# Fitting a minibinder to a cutinase, change by change

How does a binder cover greasy side chains without stranding the polar groups between them? That is the problem on cutinase 4 from *Emericella nidulans*, where a site built largely from loops mixes valine, leucine and methionine with threonine hydroxyls and a charged arginine.

The target sequence: TGVAYSARQVTPTAPLPRLRGSSTSNDVTDNSGCKELTFIFARGTTEIGNMGTVVGPKVGEALKSLTGNKAAIQGVDYPADAAGNAALGGSGGPKMASLVETALKQCPDTKIVLGGYSQGAMVVHNAASKLSSGQVVGAVTFGDPFKSQKPDNIDQFKTFCASGDPVCLNGANVMAHLSYGNDAQTAAQFLVSAAGL

The starting minibinder, 92 residues long: EETLEEVLRRIVRLEEFDDEDVAELAEVMREVMADPELREELRRAAERLGEPRARLMAEFLREMPKMGYTPEEAASLFRTLFHVYDQYIGRQ

Predicted complex (target, then binder):
């Protein structure tokens, strides 16, 4: 840059502590111990880790807070690349369904809920078609190309589509697609309620 | 070494953002997110370039400090933003 700046001004909105969570969470694959709630999340295209940045970690942290640290958090390890969008969730759906099975084998009494953002939302829909009724008690999606479809075998479903988001609407405001962190608390409350907790 | 305008010009021409690109962008974002005058300079540079992707980056960096993201998180989010722009907007 051509500008050196050394003056320090009062920052108008100093970052308050926020529910960030980790971009990688492996409570199921690490078999870290049974919790009352298990959240399995599929991140969006190009996002880091297996939880991403936009919304996954924040939902995970909200779930831990709402349950008194009784939520296990797992990201889906799938490529989440641009080519995978053409598979309509198929690049991650089998892995998500396999994680549901693994979690239930480890912890038969855990309540399983799913989440997915952008391409990961399509992963949730794909995984759902591979589940038996009752294996997953609730799901949320964010910026979901299939928002008008209820996932198979999952009775409680809530979808978040921000005004202007071109992925789930015909909007032209790509910044809306990055706004779903604002919905993390509401999504977590829905999922806890779906689990009867 | 590079001015903000030179950085912006290079970034908006990337077809892919690999992890090295994201790491480099995070260093730029550390300075720009912390400094409102740099964000305004970037906005002006984006207007001079006239590129839609440049304006998108300037808008992104103006909004991200309000949301409490680190520069590393913001750089990763920007890669996601470019993907969505290219897939849904830039082909219109």
């Amino acid at each position: 840059t051509g500008v050196a700046y050394s003056a320090r001004q009062v920052t108008p909105t100093a970052p308050l502590p926020r529910l960030r969570g980790s971009s990688t969470s492996n409570d199921v694959t690490d078999n870290s111990g049974c919790k009352e709630l298990t959240f399995i999340f599929a991140r969006g295209t190009t996002e880091i880790g297996n939880m991403g940045t936009v919304v996954g970690p924040k939902v995970g942290e909200a779930l831990k807070s709402l349950t008194g640290n009784k939520a296990a958090i797992q990201g889906v390890d799938y490529p989440a690349d641009a080519a995978g969008n053409a598979a309509l969730g198929g690049s991650g759906g089998p892995k998500m369904a396999s994680l549901v099975e693994t979690a239930l084998k480890q912890c038969p009494d855990t309540k399983i809920v799913l989440g997915g953002y952008s391409q990961g939302a399509m992963v949730v829909h794909n995984a759902a078609s591979k589940l038996s009724s009752g294996q997953v008690v609730g799901a949320v999606t964010f910026g979901d190309p299939f928002k008008s479809q209820k996932p198979d075998n999952i009775d409680q479903f809530k979808t978040f589509c921000a005004s202007g988001d071109p992925v789930c609407l015909n909007g032209a405001n790509v910044m809306a697609h990055l706004s779903y962190g604002n919905d993390a608390q509401t999504a977590a409350q829905f999922l806890v309620s779906a689990a009867g907790l | 070494e590079e001015t903000l305008e030179e950085v912006l010009r290079r970034i908006v021409r990337l077809e892919e953002f690999d992890d090295e690109d994201v790491a480099e962008l995070a260093e730029v974002m550390r300075e720009v997110m912390a400094d409102p005058e740099l964000r305004e300079e970037l906005r002006r540079a984006a207007e001079r370039l006239g590129e839609p992707r440049a304006r998108l980056m300037a808008e992104f960096l103006r909004e991200m400090p309000k949301m409490g993201y680190t520069p590393e998180e913001a750089a990763s989010l920007f890669r996601t933003l470019f993907h969505v722009y290219d897939q849904y907007i830039g082909r219109q």

Every structure and every shift in binding here comes from computation, and none has been checked by experiment. Each step changes the binder and is compared with the parent sequence, the best design so far.

## p.Gly68Asp and p.Leu77Gln

Consider p.Gly68Asp with p.Leu77Gln: do they raise, lower or preserve binding? They are predicted to raise it. In a binder loop, Gly68 offers only a backbone hydrogen bond to target Arg18, whereas Asp68 forms a salt bridge with target Arg20. On binder helix 5, Leu77 rests against target Thr53 and Val54; Gln77 hydrogen-bonds to that threonine while touching Val54 and Leu178. Either polar pairing could explain the gain, and both changes carry forward.

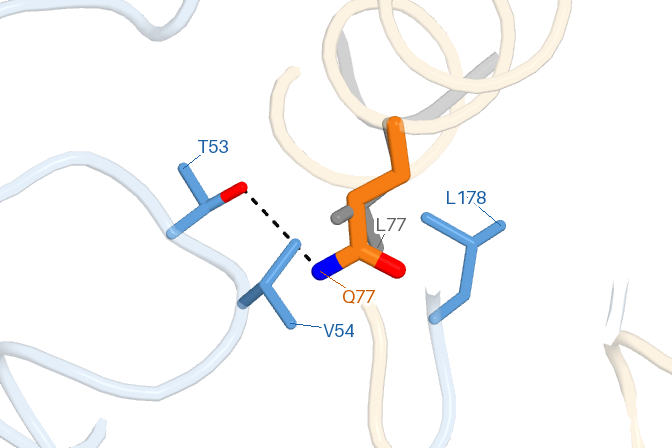
The p.Leu77Gln change, old side chain gray and new orange, with target Thr53, Val54 and Leu178 in blue. In every panel, a dashed line is a polar contact in that particular model; the description keeps to bonds found in a majority of the models.

## p.Glu31Arg

What is the effect of p.Glu31Arg? Neutral: predicted binding is about the same. Neither side chain at this helix 2 position holds a steady target contact. The binder shifts, gaining salt bridges to target Arg18 and Arg20 but losing the hydrogen bond to Thr53, perhaps an even trade. The parent sequence stays.

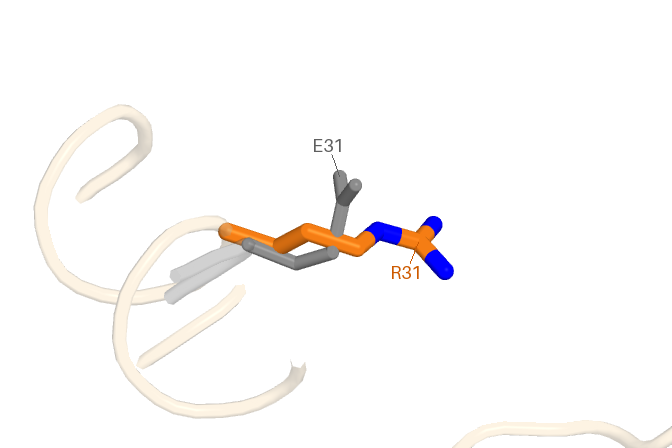
The p.Glu31Arg change, with no target residue near enough to draw.

## p.Glu31Arg and p.His83Phe

Does pairing p.Glu31Arg with p.His83Phe sacrifice binding strength? Probably, according to the prediction. On helix 5, Phe83 keeps histidine's contact with target Thr46 and adds Ala82, while binder Arg31 only grazes target Tyr5. The binder shifts, and its Tyr85 leaves target Val174. These contacts offer no clear cause, and the pair is dropped.

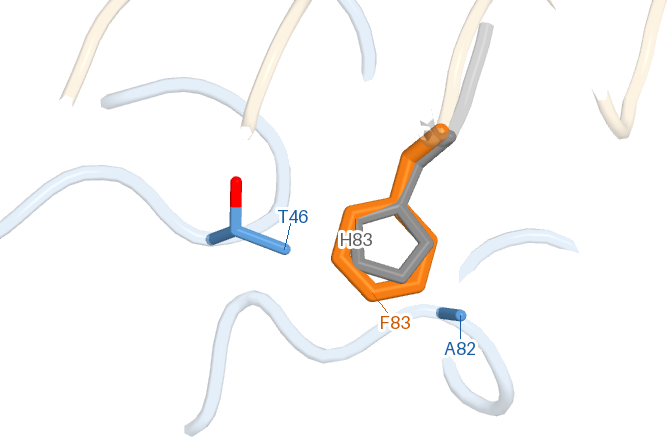
The p.His83Phe change with target Thr46 and Ala82.

## p.Asp68Gln and p.Gln87Asn

Take p.Asp68Gln with p.Gln87Asn: does binding rise, fall or hold? It is predicted to hold. Binder residue 68 swaps its salt bridge with target Arg20 for a backbone hydrogen bond, and residue 87 on helix 5 loses a faint contact with target Asn85. The salt bridge seems dispensable here. Neither change is kept.

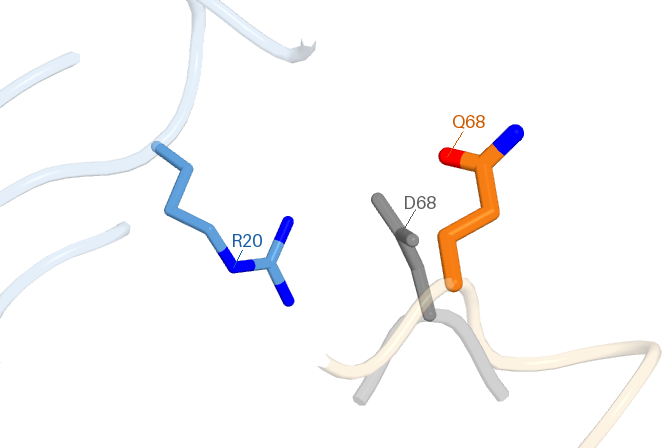
The p.Asp68Gln change with target Arg20.

## p.His83Phe

How does p.His83Phe alone affect binding? The predicted effect is neutral. Where histidine leans on target Thr46, phenylalanine meets Thr45 and Ala82. The binder moves, and its Glu73 gains a salt bridge with target Arg20, but the rearrangement brings no clear advantage. The parent sequence stands.

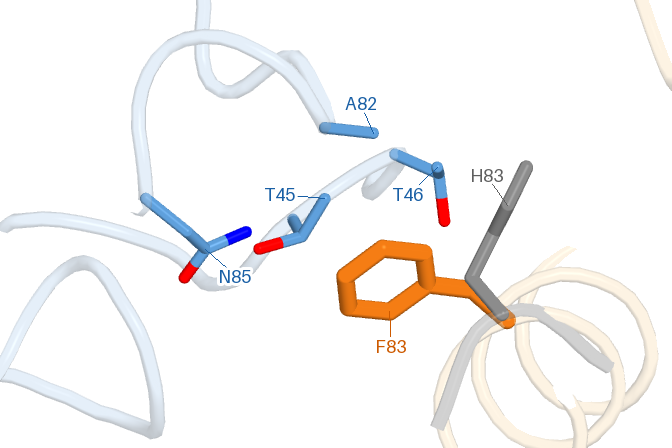
The p.His83Phe change with target Thr45, Thr46, Ala82 and Asn85.

## p.Gln87Ser and p.Ile89Met

Do p.Gln87Ser and p.Ile89Met cost binding strength? No, predicted strength is preserved. Binder Ser87 gives up a glancing contact with target Asn85. Near the end of helix 5, Met89 retains isoleucine's contacts with target Ala172 and Val174 but loses Pro166. This nonpolar patch apparently tolerates a flexible replacement, though neither change is adopted.

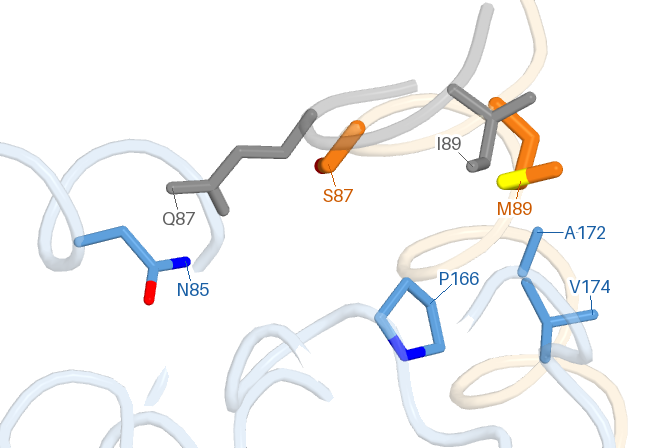
The p.Ile89Met and p.Gln87Ser changes with target Asn85, Pro166, Ala172 and Val174.

## p.Arg79Lys and p.Ile89Phe

Consider p.Arg79Lys with p.Ile89Phe: is binding raised, lowered or preserved? Predicted binding is lowered sharply. On helix 5, Lys79 still touches target Thr46 but lacks arginine's hydrogen bond to its backbone. Binder Phe89 meets target Pro166, Ala172 and Val174, as isoleucine does, while binder Gln77 loses its bond to target Thr53. The missing bonds or the ring's bulk could be responsible. Both changes are discarded.

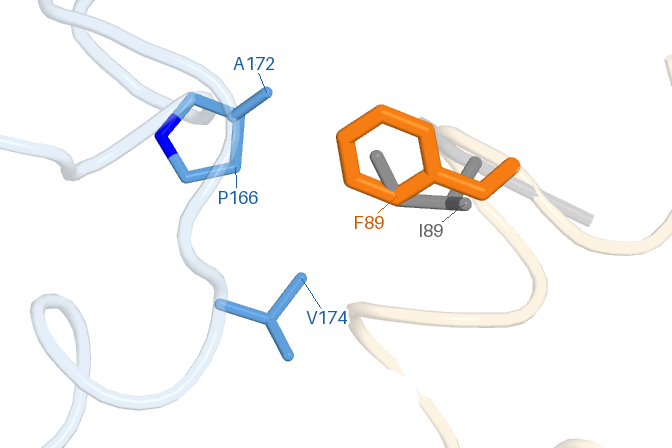
The p.Ile89Phe change with target Pro166, Ala172 and Val174.

## p.Thr70Tyr and p.Gln77Leu

What do p.Thr70Tyr and p.Gln77Leu do to binding? Very little, in the prediction. Binder Leu77 cannot hydrogen-bond to target Thr53 as glutamine does, but still lies against it and Leu178. In the binder loop, Thr70 only brushes target Pro17, whereas Tyr70 rests on target Arg20. The pose shifts, and one change may offset the other. The parent sequence is retained.

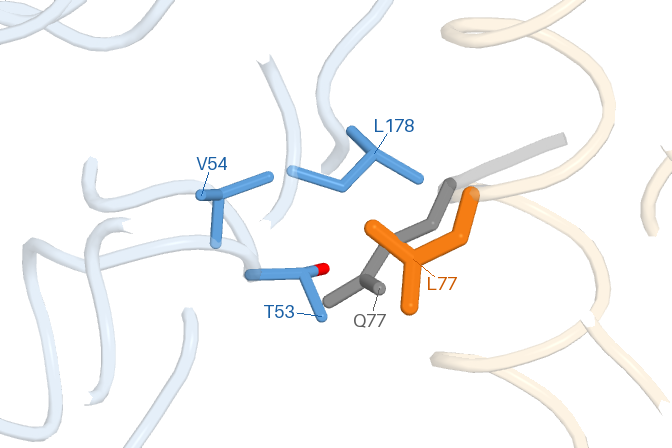
The p.Gln77Leu change with target Thr53, Val54 and Leu178.

## p.Glu31Arg and p.Tyr69Leu

Does combining p.Glu31Arg with p.Tyr69Leu sacrifice strength? No, predicted strength improves. Neither new side chain steadily touches the target, and the old loop residue, Tyr69, only skims target Leu178. Binder Met67 now settles against that leucine, while binder Tyr85 leaves target Val174.

Since p.Glu31Arg alone is neutral on the same parent sequence, p.Tyr69Leu appears to make the difference, alone or in concert with it. Perhaps the smaller side chain lets its neighbours repack. Both changes carry forward.

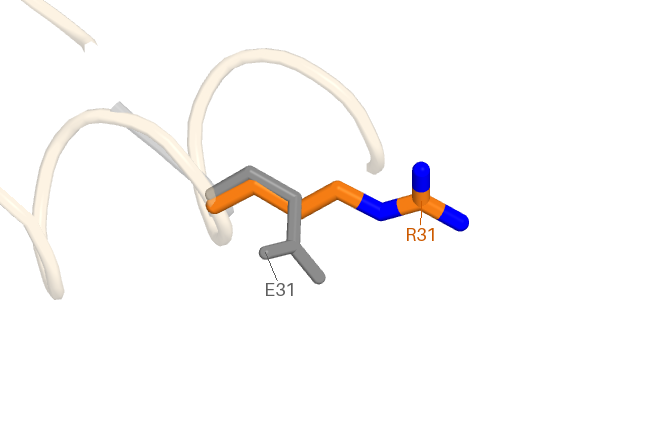
The p.Glu31Arg change, with no target residue within drawing range.

## p.Asp68His and p.Thr80Arg

Take p.Asp68His with p.Thr80Arg: does binding rise, fall or hold? It is predicted to fall steeply. Binder His68 trades the salt bridge with target Arg20 for a backbone hydrogen bond. On helix 5, Thr80 touches target Leu178; Arg80 does too, adding hydrogen bonds to target Ser118, His177 and the Thr45 backbone. However, binder Arg79 loses its bond to target Thr46. Burying a long, charged side chain may cost more than its new bonds repay. The pair is dropped.

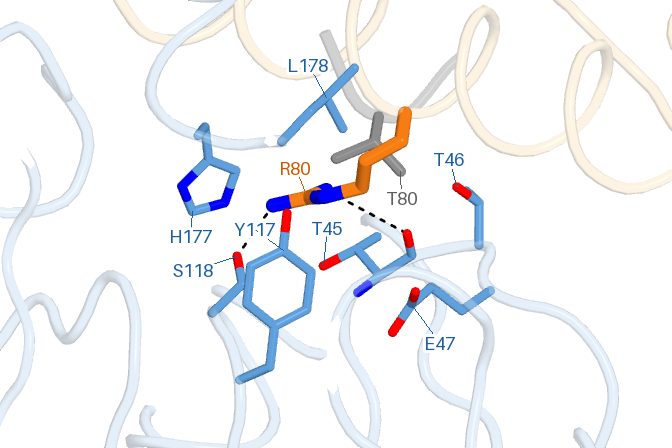
The p.Thr80Arg change with target residues including Thr45, Ser118, His177 and Leu178.

## p.Arg79Thr and p.Tyr88Met

What is the effect of p.Arg79Thr with p.Tyr88Met? Unfavourable: predicted binding suffers. The binder's short Thr79 hardly reaches target Thr46, and the hydrogen bond to its backbone disappears. Further along helix 5, Met88 keeps tyrosine's contacts with target Pro166 and Val167. The lost bond is a plausible cause, though losing the ring may also matter. Neither change survives.

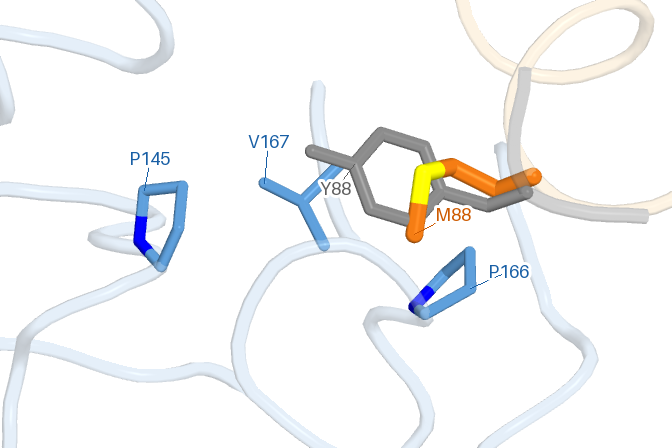
The p.Tyr88Met change with target Pro145, Pro166 and Val167.

## p.Gln77Trp and p.Thr80Met

Do p.Gln77Trp and p.Thr80Met sacrifice binding strength? Yes, predicted strength drops. Binder Trp77 keeps glutamine's contacts, while Met80 reaches beyond target Leu178 to Gly44, Glu47, Tyr117 and His177. Meanwhile, binder Phe60 and Met67 come off target Leu178, and binder Asp68 loses its salt bridge. The added bulk may disturb the surrounding fit. The parent sequence stays.

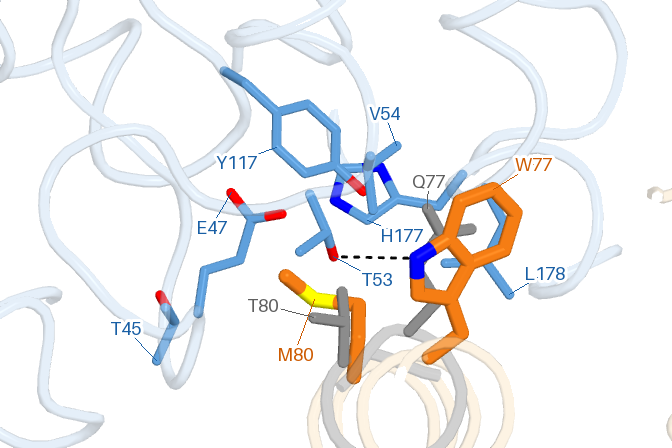
The p.Thr80Met and p.Gln77Trp changes with target residues including Glu47, Thr53, Tyr117, His177 and Leu178.

## p.His83Phe

Consider p.His83Phe on the current parent sequence: does it raise, lower or preserve binding? It raises predicted binding slightly. Phenylalanine forfeits histidine's hydrogen bond to target Asn85, keeps the contacts with Thr45 and Ala82, and adds Thr46. Binder Thr80 also gains a hydrogen bond to target Thr46.

The same change is neutral or probably harmful in the earlier steps, where the binder still has Tyr69, so the ring's fit seems to depend on the rest of the design. This time it is kept.

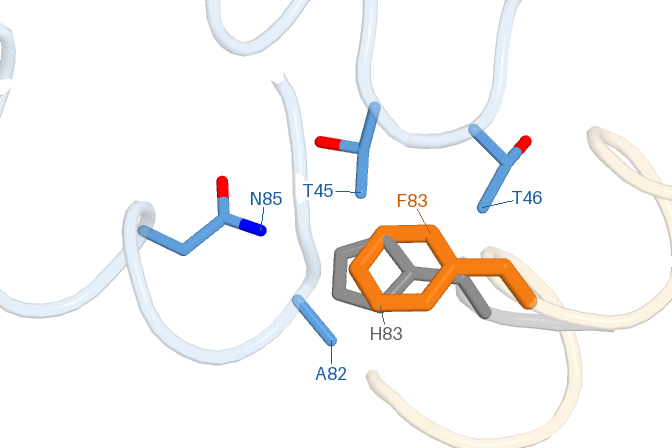
The p.His83Phe change beside target Thr45, Thr46, Ala82 and Asn85.

## p.Leu4Pro and p.Gln77Leu

How do p.Leu4Pro and p.Gln77Leu affect binding? Very unfavourably: predicted binding is far weaker. Binder Leu77 loses the hydrogen bond to target Thr53 and the contact with Val54, and binder Thr80 leaves target Leu178. Binder position 4 has no steady target contact before or after, but proline lacks the backbone NH that helices rely on. Because Leu77 is tolerated in an earlier pairing, disruption of helix 1 is a reasonable, unproven suspect. Both changes are rejected.

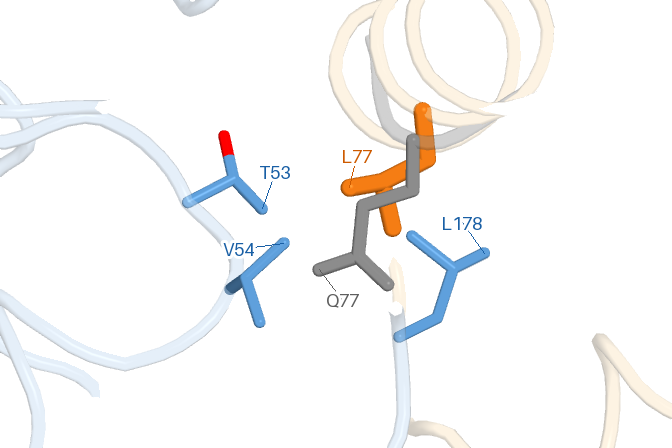
The p.Gln77Leu change beside target Thr53, Val54 and Leu178.

## What this target wants from a binder

The best design combines p.Glu31Arg, p.Gly68Asp, p.Tyr69Leu, p.Leu77Gln and p.His83Phe. It is predicted to bind far better than the start, with a confidently modelled interface.

Its sequence: EETLEEVLRRIVRLEEFDDEDVAELAEVMRRVMADPELREELRRAAERLGEPRARLMAEFLREMPKMDLTPEEAASQFRTLFFVYDQYIGRQ

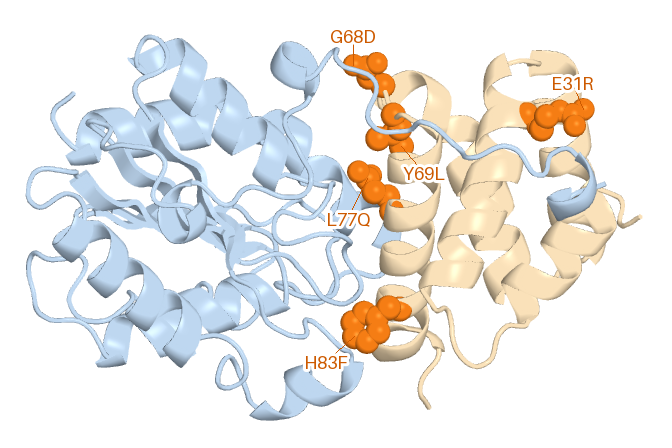
The whole final complex, target pale blue and binder pale orange, with side chains that differ from the start as orange spheres.

The predictions favour nonpolar cover from binder helices 4 and 5. Binder Phe60, Met67, Leu81 and Val84 share the patch formed by target Val174, Met175 and Leu178, while binder Tyr88 and Ile89 gather around target Pro166. Phenylalanine at binder position 83 offers a small, context-dependent benefit.

For the target's polar groups, they favour arginine at binder position 79 and a compact threonine at 80, both bonding to target Thr46. Binder Gln77 suits target Thr53, and acidic residues at binder positions 68 and 73 complement target Arg20, although 68 and 77 tolerate some substitution.

The warnings come from paired changes and are less certain. The predictions argue against replacing binder Arg79, putting long side chains at 80, adding an aromatic ring at 89 or placing proline in helix 1.